# Edits to an antibody Fv against ribosomal protein uL30

The starting design is an antibody Fv that rests its three heavy-chain CDR loops against a largely helical face of large ribosomal subunit protein uL30 from Xanthomonadales. Every structure and outcome here is a prediction, and none draws on a binding measurement.

Target sequence: MAKTKATAAKTIRVRLFKSINGCQERHRVSVRALGLRKLNDVRELVDSPSVRGLVNQVSYLVRIEESA

Starting design: VH: EVQLVQSGAEVKKPGSSVKVSCKASGGTFILLIISWVRQAPGQGLEWMGVIMPVNGETNYAQKFQGRVTITADESTSTAYMELSSLRSEDTAVYYCARLDVLKEYLDYWGQGTLVTVSS VL: NFMLTQPHSVSESPGKTVTISCTRSSGSIESNYLQWYQQRPGSAPTTVIYEYSNRPSGVPDRFSGSIDSSSNSASLTISGLKTEDEADYYCQSNESYDPPSVFGGGTKLTVL

Modelled complex:
């Protein structure tokens, strides 16, 4: 049985640095599911393999930044 | 396509808590923004709250603030809604539904879970 | 804090046209997208209109949505009424940037 995932121990900060206009629908869905809507939006996300996989899928639009 | 399957009907006493599950399939779970909506017998739809699995962020309707807790477990692809301090007026069918993040409407609904609070 | 007000019931004959209203009590209807949901007895709701006037795939074009900014209201119009359209209809909208947060009280459509 898998253990409960770490839910609040560590986060990553991500930024939408490029417009999603004209991107494939699945990539636009991925960006919106990260909570990013407008260019330069920033979100704190759970640092998990699945979240990092999602960010990596759209790495040409979204980058990980160090927390302030 | 996304499918949402909820836990079975429950009968509860006033003052207790209920926790309804909503198991998702047919998609990537962390992409699924899950809302909870209830409907008392013969009454209308009432929005309760929402969760974003990517960071666990929730928003609750003011009416339920302090009594509702919405959670998500990625390992089981399941969202949960827990309502505490139950009263007879909490008798309702409870639905989970996915918010379409591009079109911003509830496009996939669970089958509903009847919770009966006996007075 | 706002309310969406709908008539309690409407009725019309098969083949005719019915309009169900939804009036927003505060905040502009133009700034806050509005959806319409259909619910048949014993079933979960389904969406018939999103973002004022768009139909999801599979919803017949006899369902249409509109808004009237002067009355701060939305309308669901169903033409060519069929007996299968007999259902409860709910409008829904948000306050600002948040997820869906308010449903109207619902309208029972009877097709006689």
């Amino acid at each position: 049985m898998a253990k409960t995932k770490a839910t609040a121990a560590k986060t990553i900060r991500v930024r939408l640095f490029k417009s999603i206009n004209g991107c494939q629908e699945r990539h636009r869905v991925s960006v919106r599911a990260l909570g990013l809507r407008k260019l330069n939006d920033v979100r704190e996300l759970v640092d998990s393999p699945s979240v990092r996989g999602l960010v990596n899928q759209v790495s040409y639009l979204v980058r990980i930044e160090e927390s302030a | 396509e996304v499918q949402l399957v909820q836990s079975g009907a429950e009968v509860k006493k006033p003052g207790s808590s209920v926790k309804v599950s909503c198991k998702a399939s047919g998609g990537t779970f962390i992409l699924l923004i899950i809302s909870w909506v209830r409907q008392a017998p013969g009454q209308g739809l009432e929005w309760m709250g929402v969760i974003m699995p990517v960071n666990g962020e929730t928003n609750y309707a003011q009416k339920f603030q302090g009594r509702v807790t919405i959670t998500a477990d990625e390992s089981t692809s399941t969202a949960y809604m827990e309502l505490s301090s139950l009263r007879s007026e909490d008798t309702a069918v409870y639905y989970c539904a996915r918010l379409d993040v591009l079109k911003e409407y509830l496009d996939y609904w669970g089958q509903g879970t009847l919770v009966t609070v006996s007075s | 804090n706002f309310m969406l007000t709908q008539p309690h019931s409407v009725s019309e004959s098969p083949g005719k046209t019915v309009t169900i209203s939804c009036t927003r009590s505060s905040g502009s209807i133009e700034s806050n997208y509005l959806q319409w949901y259909q619910q048949r007895p014993g079933s979960a709701p389904t969406t018939v209109i999103y973002e004022y006037s768009n139909r999801p795939s599979g919803v017949p074009d006899r369902f249409s949505g509109s808004i009237d900014s002067s009355s701060n209201s939305a309308s669901l119009t169903i033409s060519g009424l069929k007996t299968e359209d007999e259902a409860d209809y709910y409008c829904q909208s948000n306050e600002s940037y948040d997820p869906p947060s308010v449903f109207g009280g619902g309208t029972k459509l009877t097709v006689l």

Numbering is sequential along each chain, and binder residues are marked VH or VL. The centre of the interface is mostly nonpolar. In CDR-H1, VH I30 lies against target S50, V51 and L54, and VH L31 against target S30, A33 and L54. CDR-H2 reaches the target strand carrying L45 and V46, while VH V101 and L102 of CDR-H3 both meet target V29. Around this centre, VH E57 forms a salt bridge with target R43, VH E104 pairs with target R32 and R37, and framework VH E74 hydrogen-bonds to target S50.

Each variant is built on the template, meaning the best design so far, and compared with it.

## 1. VH L31T, V54A, V101P and VL N54K

With VH L31T, V54A and V101P plus VL N54K, the variant comes out about level in the prediction. Each VH edit sheds some packing: T31 loses target S30, A54 loses target A33 and L45, and P101 loses target R32. The backbone hydrogen bonds to target V46 and R32 survive, which may explain the tolerance. VL position 54 has no stable contact before or after. The starting design remains the template.

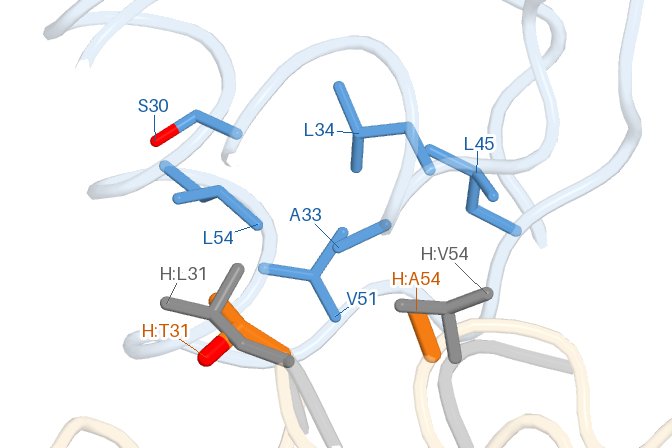
VH V54A and L31T, with old side chains in gray and new ones in orange, are shown beside target S30, A33, L34, L45 and L54 in blue. These views use one predicted model apiece and draw its polar contacts as dashes; the text goes by what most predictions agree on, which may be fewer bonds.

## 2. VH M52E, V101T and L102H

Combining VH M52E, V101T and L102H puts the variant far behind in the prediction. In the template, VH M52 grazes the target around A33 and G35, and the two CDR-H3 residues cover target V29. The variant cannot be placed reliably, so its contacts are unknown. All three replacements are more polar, which plausibly makes them costlier to bury against this surface.

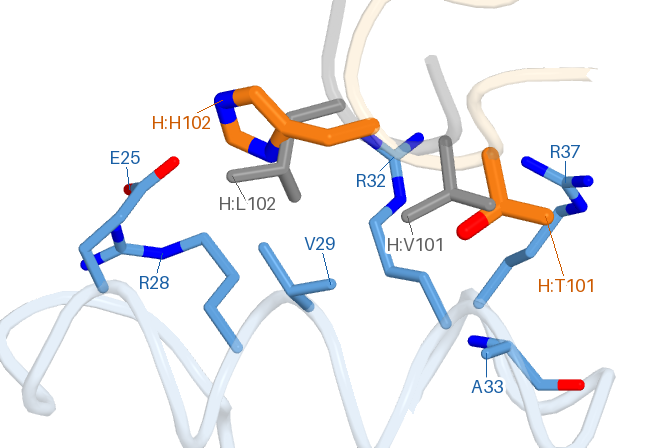
VH L102H and V101T appear with target E25, R28, V29 and R32.

## 3. VH V54Y, L102N and E104Y

The variant carrying VH V54Y, L102N and E104Y comes out far behind, with no dependable predicted pose. Tyrosine may be too large at VH 54, where the backbone lies close enough to bond with target V46. The other edits remove a leucine from target V29 and the negative charge that pairs with target R32 and R37. Any of these could contribute.

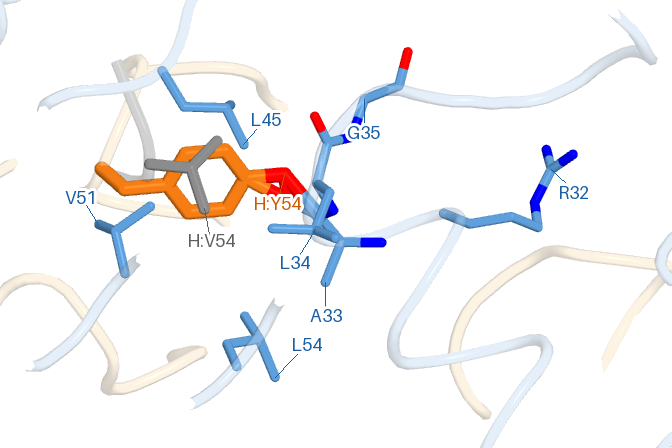
VH V54Y is shown among target A33, L34, L45 and V51.

## 4. VH L31Y, V54I, V101F and L102W

VH L31Y, V54I, V101F and L102W together leave the design far behind in the prediction. The original residues fit against target V29, A33, L34 and their neighbours, whereas the variant finds no convincing placement. Every replacement is larger, suggesting that the centre has little room for this much extra bulk, even when it is mostly hydrophobic.

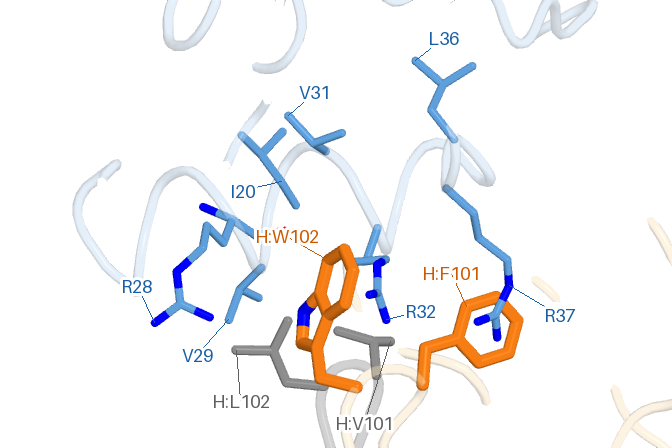
VH L102W and V101F are laid onto the template's pose near target R28, V29 and R32.

## 5. VH L31G, L102D and E104L

The prediction places VH L31G, L102D and E104L far behind the template. No reliable pose emerges, but the old contacts suggest reasons. Glycine has no side chain to lay on target A33 and L54, aspartate brings a charge to the site covering target V29, and leucine cannot form salt bridges with target R32 and R37.

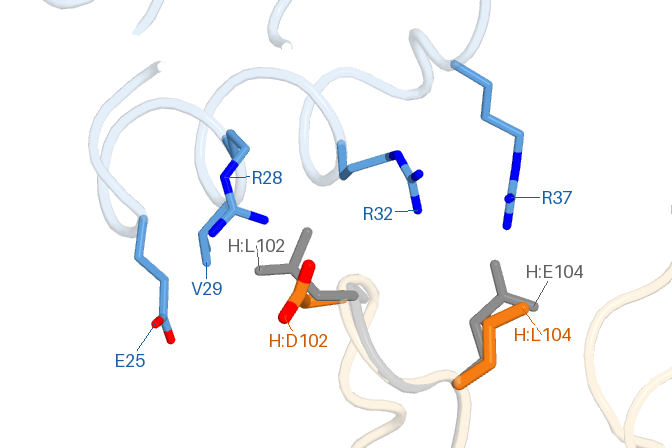
VH L102D and E104L are overlaid on the template's pose with target E25, V29, R32 and R37.

## 6. VH L31N, M52A and V101W

With VH L31N, M52A and V101W, the design falls far behind in the prediction, and its position on the target is uncertain. The first two edits reduce the nonpolar surface available to target A33. Tryptophan may also crowd the spot where VH V101 sits against target V29 and R32.

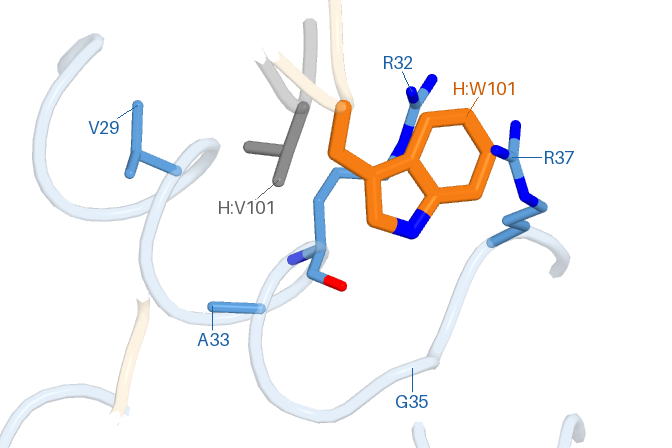
VH V101W is superimposed on the template's pose beside target V29, R32 and A33.

## 7. VH V54A, N55L, T58A and D100H

The variant carrying VH V54A, N55L, T58A and D100H comes out far ahead in the prediction and becomes the template. Where VH N55 touches only target L45, leucine spans target L34, G35 and L45 and adds a backbone hydrogen bond to target K5. VH A54 retains target L34 and the backbone bond to target V46.

The target's N-terminal segment now lies along CDR-H2. VH A58 and G56 form new backbone-to-backbone bonds with target T4 and A6 respectively, and VH Y60 rests on target T4. This strand-like pairing and the broader leucine contact probably underlie the gain, though no edit is tested alone. VH position 100 has no stable contact in either design.

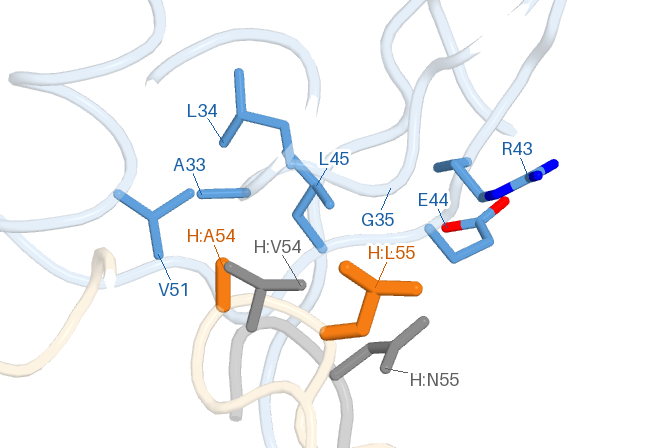
VH N55L and V54A are shown against target L34, G35 and L45.

## 8. VH N59W, V101E and E104F

Adding VH N59W, V101E and E104F sends the design far behind in the prediction, without a trustworthy pose. VH N59 lies against target M1 and K3 in the template, so tryptophan might disturb the N-terminal pairing. Glutamate would place a charge by nonpolar target V29, and phenylalanine gives up the salt bridges to target R32 and R37.

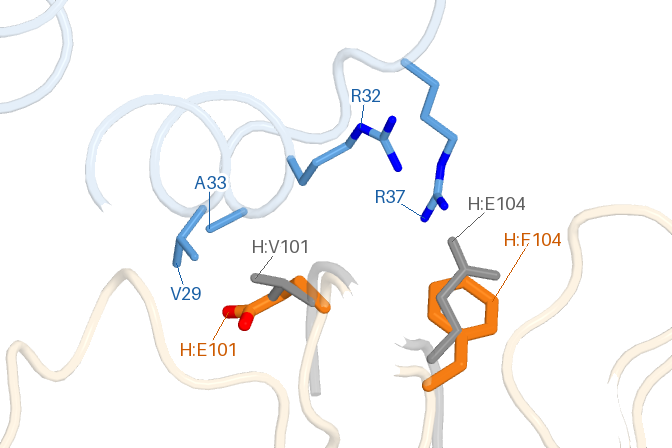
VH V101E and E104F appear beside target V29, R32, A33 and R37.

## 9. VH L31W and VL Y97F, D98E, P99I

VH L31W with VL Y97F, D98E and P99I comes out far behind in the prediction. The tryptophan keeps target L54 but loses target S30 and A33. In CDR-L3, VL F97 gains contact with target R32, G35 and R37, VL E98 brushes target R43 instead of M1, and VL I99 stays on target M1.

Elsewhere, VH I30 loses target V51, VH G56 its bond to target A6, and VH Y60 its packing on target T4. The new light-chain contacts apparently cannot offset a less well seated heavy chain.

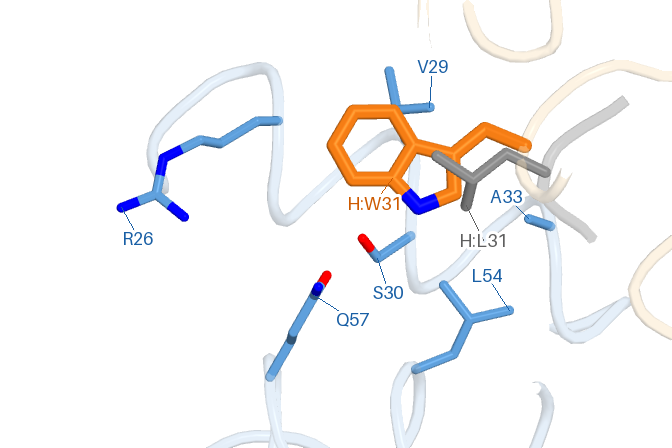
VH L31W is shown with target V29, S30, A33 and L54.

## 10. VH A58D, E104R and VL Y97P

The prediction puts VH A58D and E104R with VL Y97P behind the template. VH D58 keeps the backbone bond to target T4 and adds another hydrogen bond to it, while VH L55 gains target R43. However, VH R104 replaces the salt bridges with a positive charge near target R37, a likely source of repulsion. VH A54 also loses target L34, VH E57 its salt bridge to target K3, and VH Y60 its packing on target T4. VL position 97 stays without stable contact.

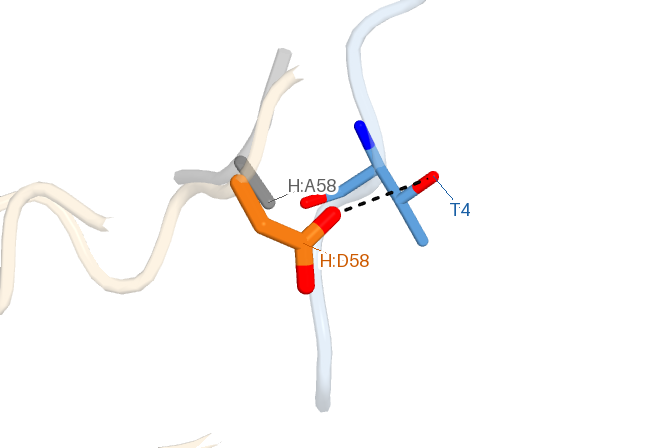
VH A58D is drawn next to target T4.

## 11. VH A58H, E104Q and VL Y97S, D98Y

With VH A58H and E104Q plus VL Y97S and D98Y, the variant lands far behind in the prediction. VH H58 keeps the backbone bond and leans on target T4, but neutral VH Q104 no longer holds the target arginines. Neither new VL residue engages the target, and VH A54, E57 and Y60 lose the same contacts as in variant 10. Both variants suggest that extra contact at target T4 does not make up for such losses.

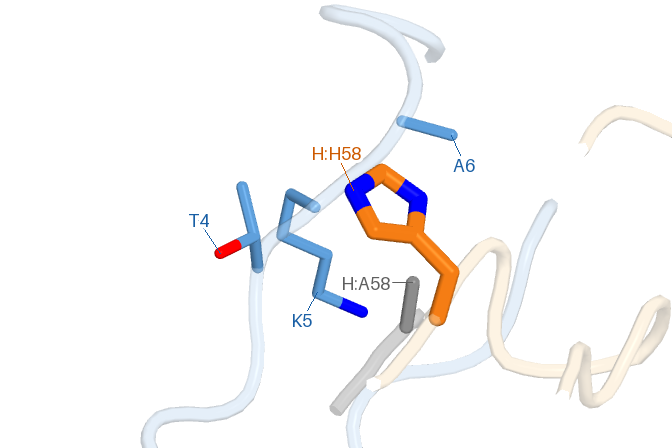
VH A58H is drawn alongside target T4, K5 and A6.

## 12. VH L31I, M52I, A54F and L55I

VH L31I, M52I, A54F and L55I come out far behind as a set, and the predicted pose is unreliable. These positions cluster around target A33, L34 and G35 in the template. All remain hydrophobic, so shape is the likelier problem: phenylalanine is much larger than alanine, and isoleucine branches closer to the backbone than leucine.

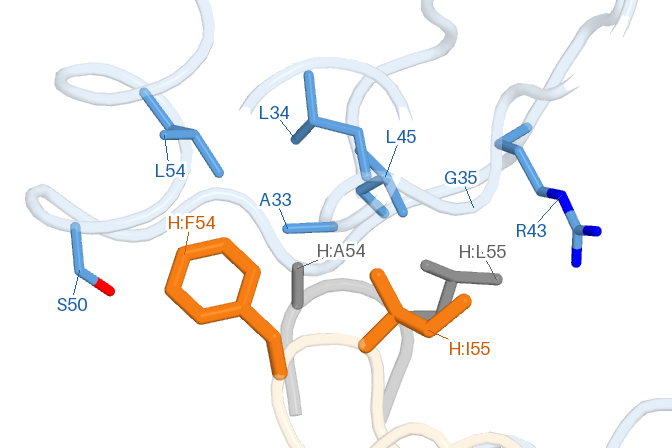
VH L55I and A54F appear with target A33, L34, G35 and L45.

## 13. VH A54I, G56A, E57R and L102I

Introducing VH A54I, G56A, E57R and L102I leaves the variant far behind in the prediction, with no settled placement. In the template, VH A54 and G56 bond to the backbone of target V46 and A6, and larger residues may obstruct that approach. Arginine cannot keep the salt bridge to target K3, and isoleucine reshapes the side chain facing target R28 and V29. Their effects cannot be separated.

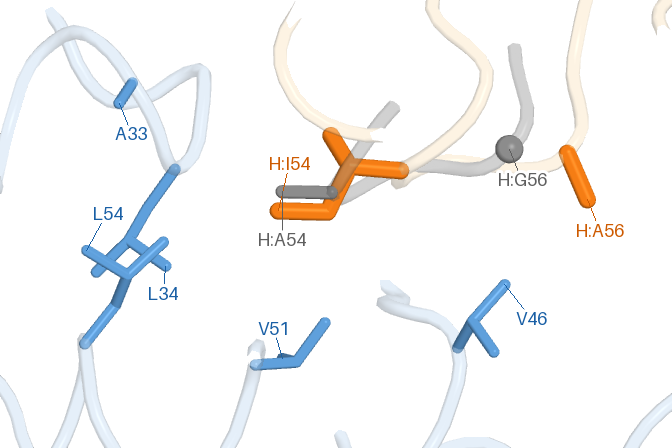
VH A54I and G56A are shown with target A33, L34, V46 and V51.

## 14. VH I33F, V101P and VL Y33T

Combining VH I33F and V101P with VL Y33T brings the variant out ahead in the prediction, and it becomes the template. VH F33 in CDR-H1 reaches target A33, where isoleucine has no stable contact. VH P101 loses the backbone bond to target R32 but lies against target V29, R32 and A33. VH K103 gains a salt bridge to target E25, while VL position 33 remains unengaged.

In exchange, VH L31, A54 and L102 lose packing on target A33, L34 and E25 respectively. Proline also appears in the level variant 1, which hints that phenylalanine contributes without proving it.

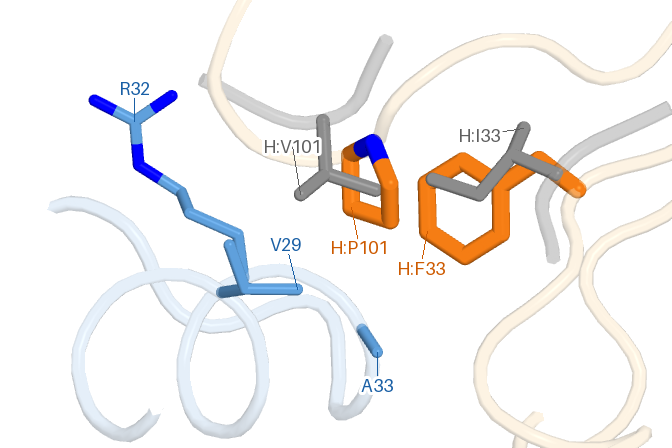
VH V101P and I33F are shown beside target V29, R32 and A33.

## 15. VH I30T, A54F and H100L

The variant with VH I30T, A54F and H100L finishes far behind in the prediction and cannot be positioned with confidence. Threonine offers less nonpolar surface to target V51 and L54, and phenylalanine again may crowd the backbone bond to target V46. VH H100 only skims target V29, so its contacts say little about the result.

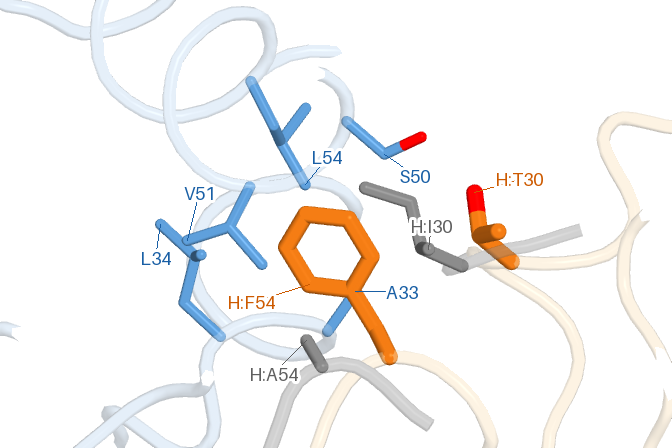
VH A54F and I30T appear among target L34, S50, V51 and L54.

## 16. VH T28N, L31T, E57K and E104D

VH T28N, L31T, E57K and E104D leave the design roughly even in the prediction, and the template stands. VH N28 newly grazes target L54, VH T31 adds target V29 and A33, and VH K57 loses target K3. VH D104 keeps the salt bridge to target R37, suggesting that charge matters more than length there.

VH L102 regains target E25 and VL D98 pairs with target R37. These gains may balance losses at VH W47, which leaves target M1, and VH L55, which leaves target L34 and loses its bond to target K5.

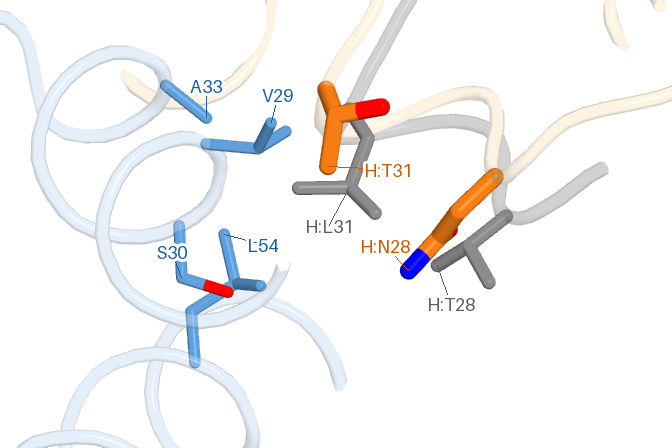
VH L31T and T28N are drawn with target V29, S30, A33 and L54.

## The final design and what the target favors

Variant 14 is the best overall, carrying VH I33F, V54A, N55L, T58A, D100H and V101P with VL Y33T. It comes out far ahead of the start in the prediction, and its modelled interface is moderately confident.

Final design: VH: EVQLVQSGAEVKKPGSSVKVSCKASGGTFILLFISWVRQAPGQGLEWMGVIMPALGEANYAQKFQGRVTITADESTSTAYMELSSLRSEDTAVYYCARLHPLKEYLDYWGQGTLVTVSS VL: NFMLTQPHSVSESPGKTVTISCTRSSGSIESNTLQWYQQRPGSAPTTVIYEYSNRPSGVPDRFSGSIDSSSNSASLTISGLKTEDEADYYCQSNESYDPPSVFGGGTKLTVL

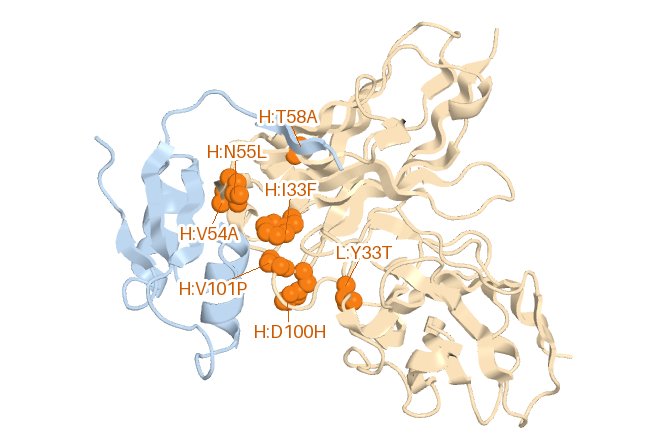
The final complex shows the target in pale blue, the binder in pale orange and the side chains that differ from the start as orange spheres.

The predictions favor a closely fitted nonpolar centre: VH I30 on target V51 and L54, VH F33 on target A33, VH L55 across target L34 and L45, and VH L102 with a compact valine or proline at VH 101 over target V29. They also favor CDR-H2 backbone pairing with target V46 and the target's N-terminal segment, seen with small residues at VH 54, 56 and 58. At the rim, the preferred charges are complementary, with glutamate or aspartate at VH 104 facing target R37 and lysine at VH 103 facing target E25. VH 31 tolerates leucine or threonine.

Because the edits come in groups, the cautions for single positions are inferences. The predictions disfavor residues larger than valine at VH 54, aromatic residues at VH 31, aromatic or polar residues at VH 101, replacement of VH M52 or L102, and loss of the negative charge at VH 104.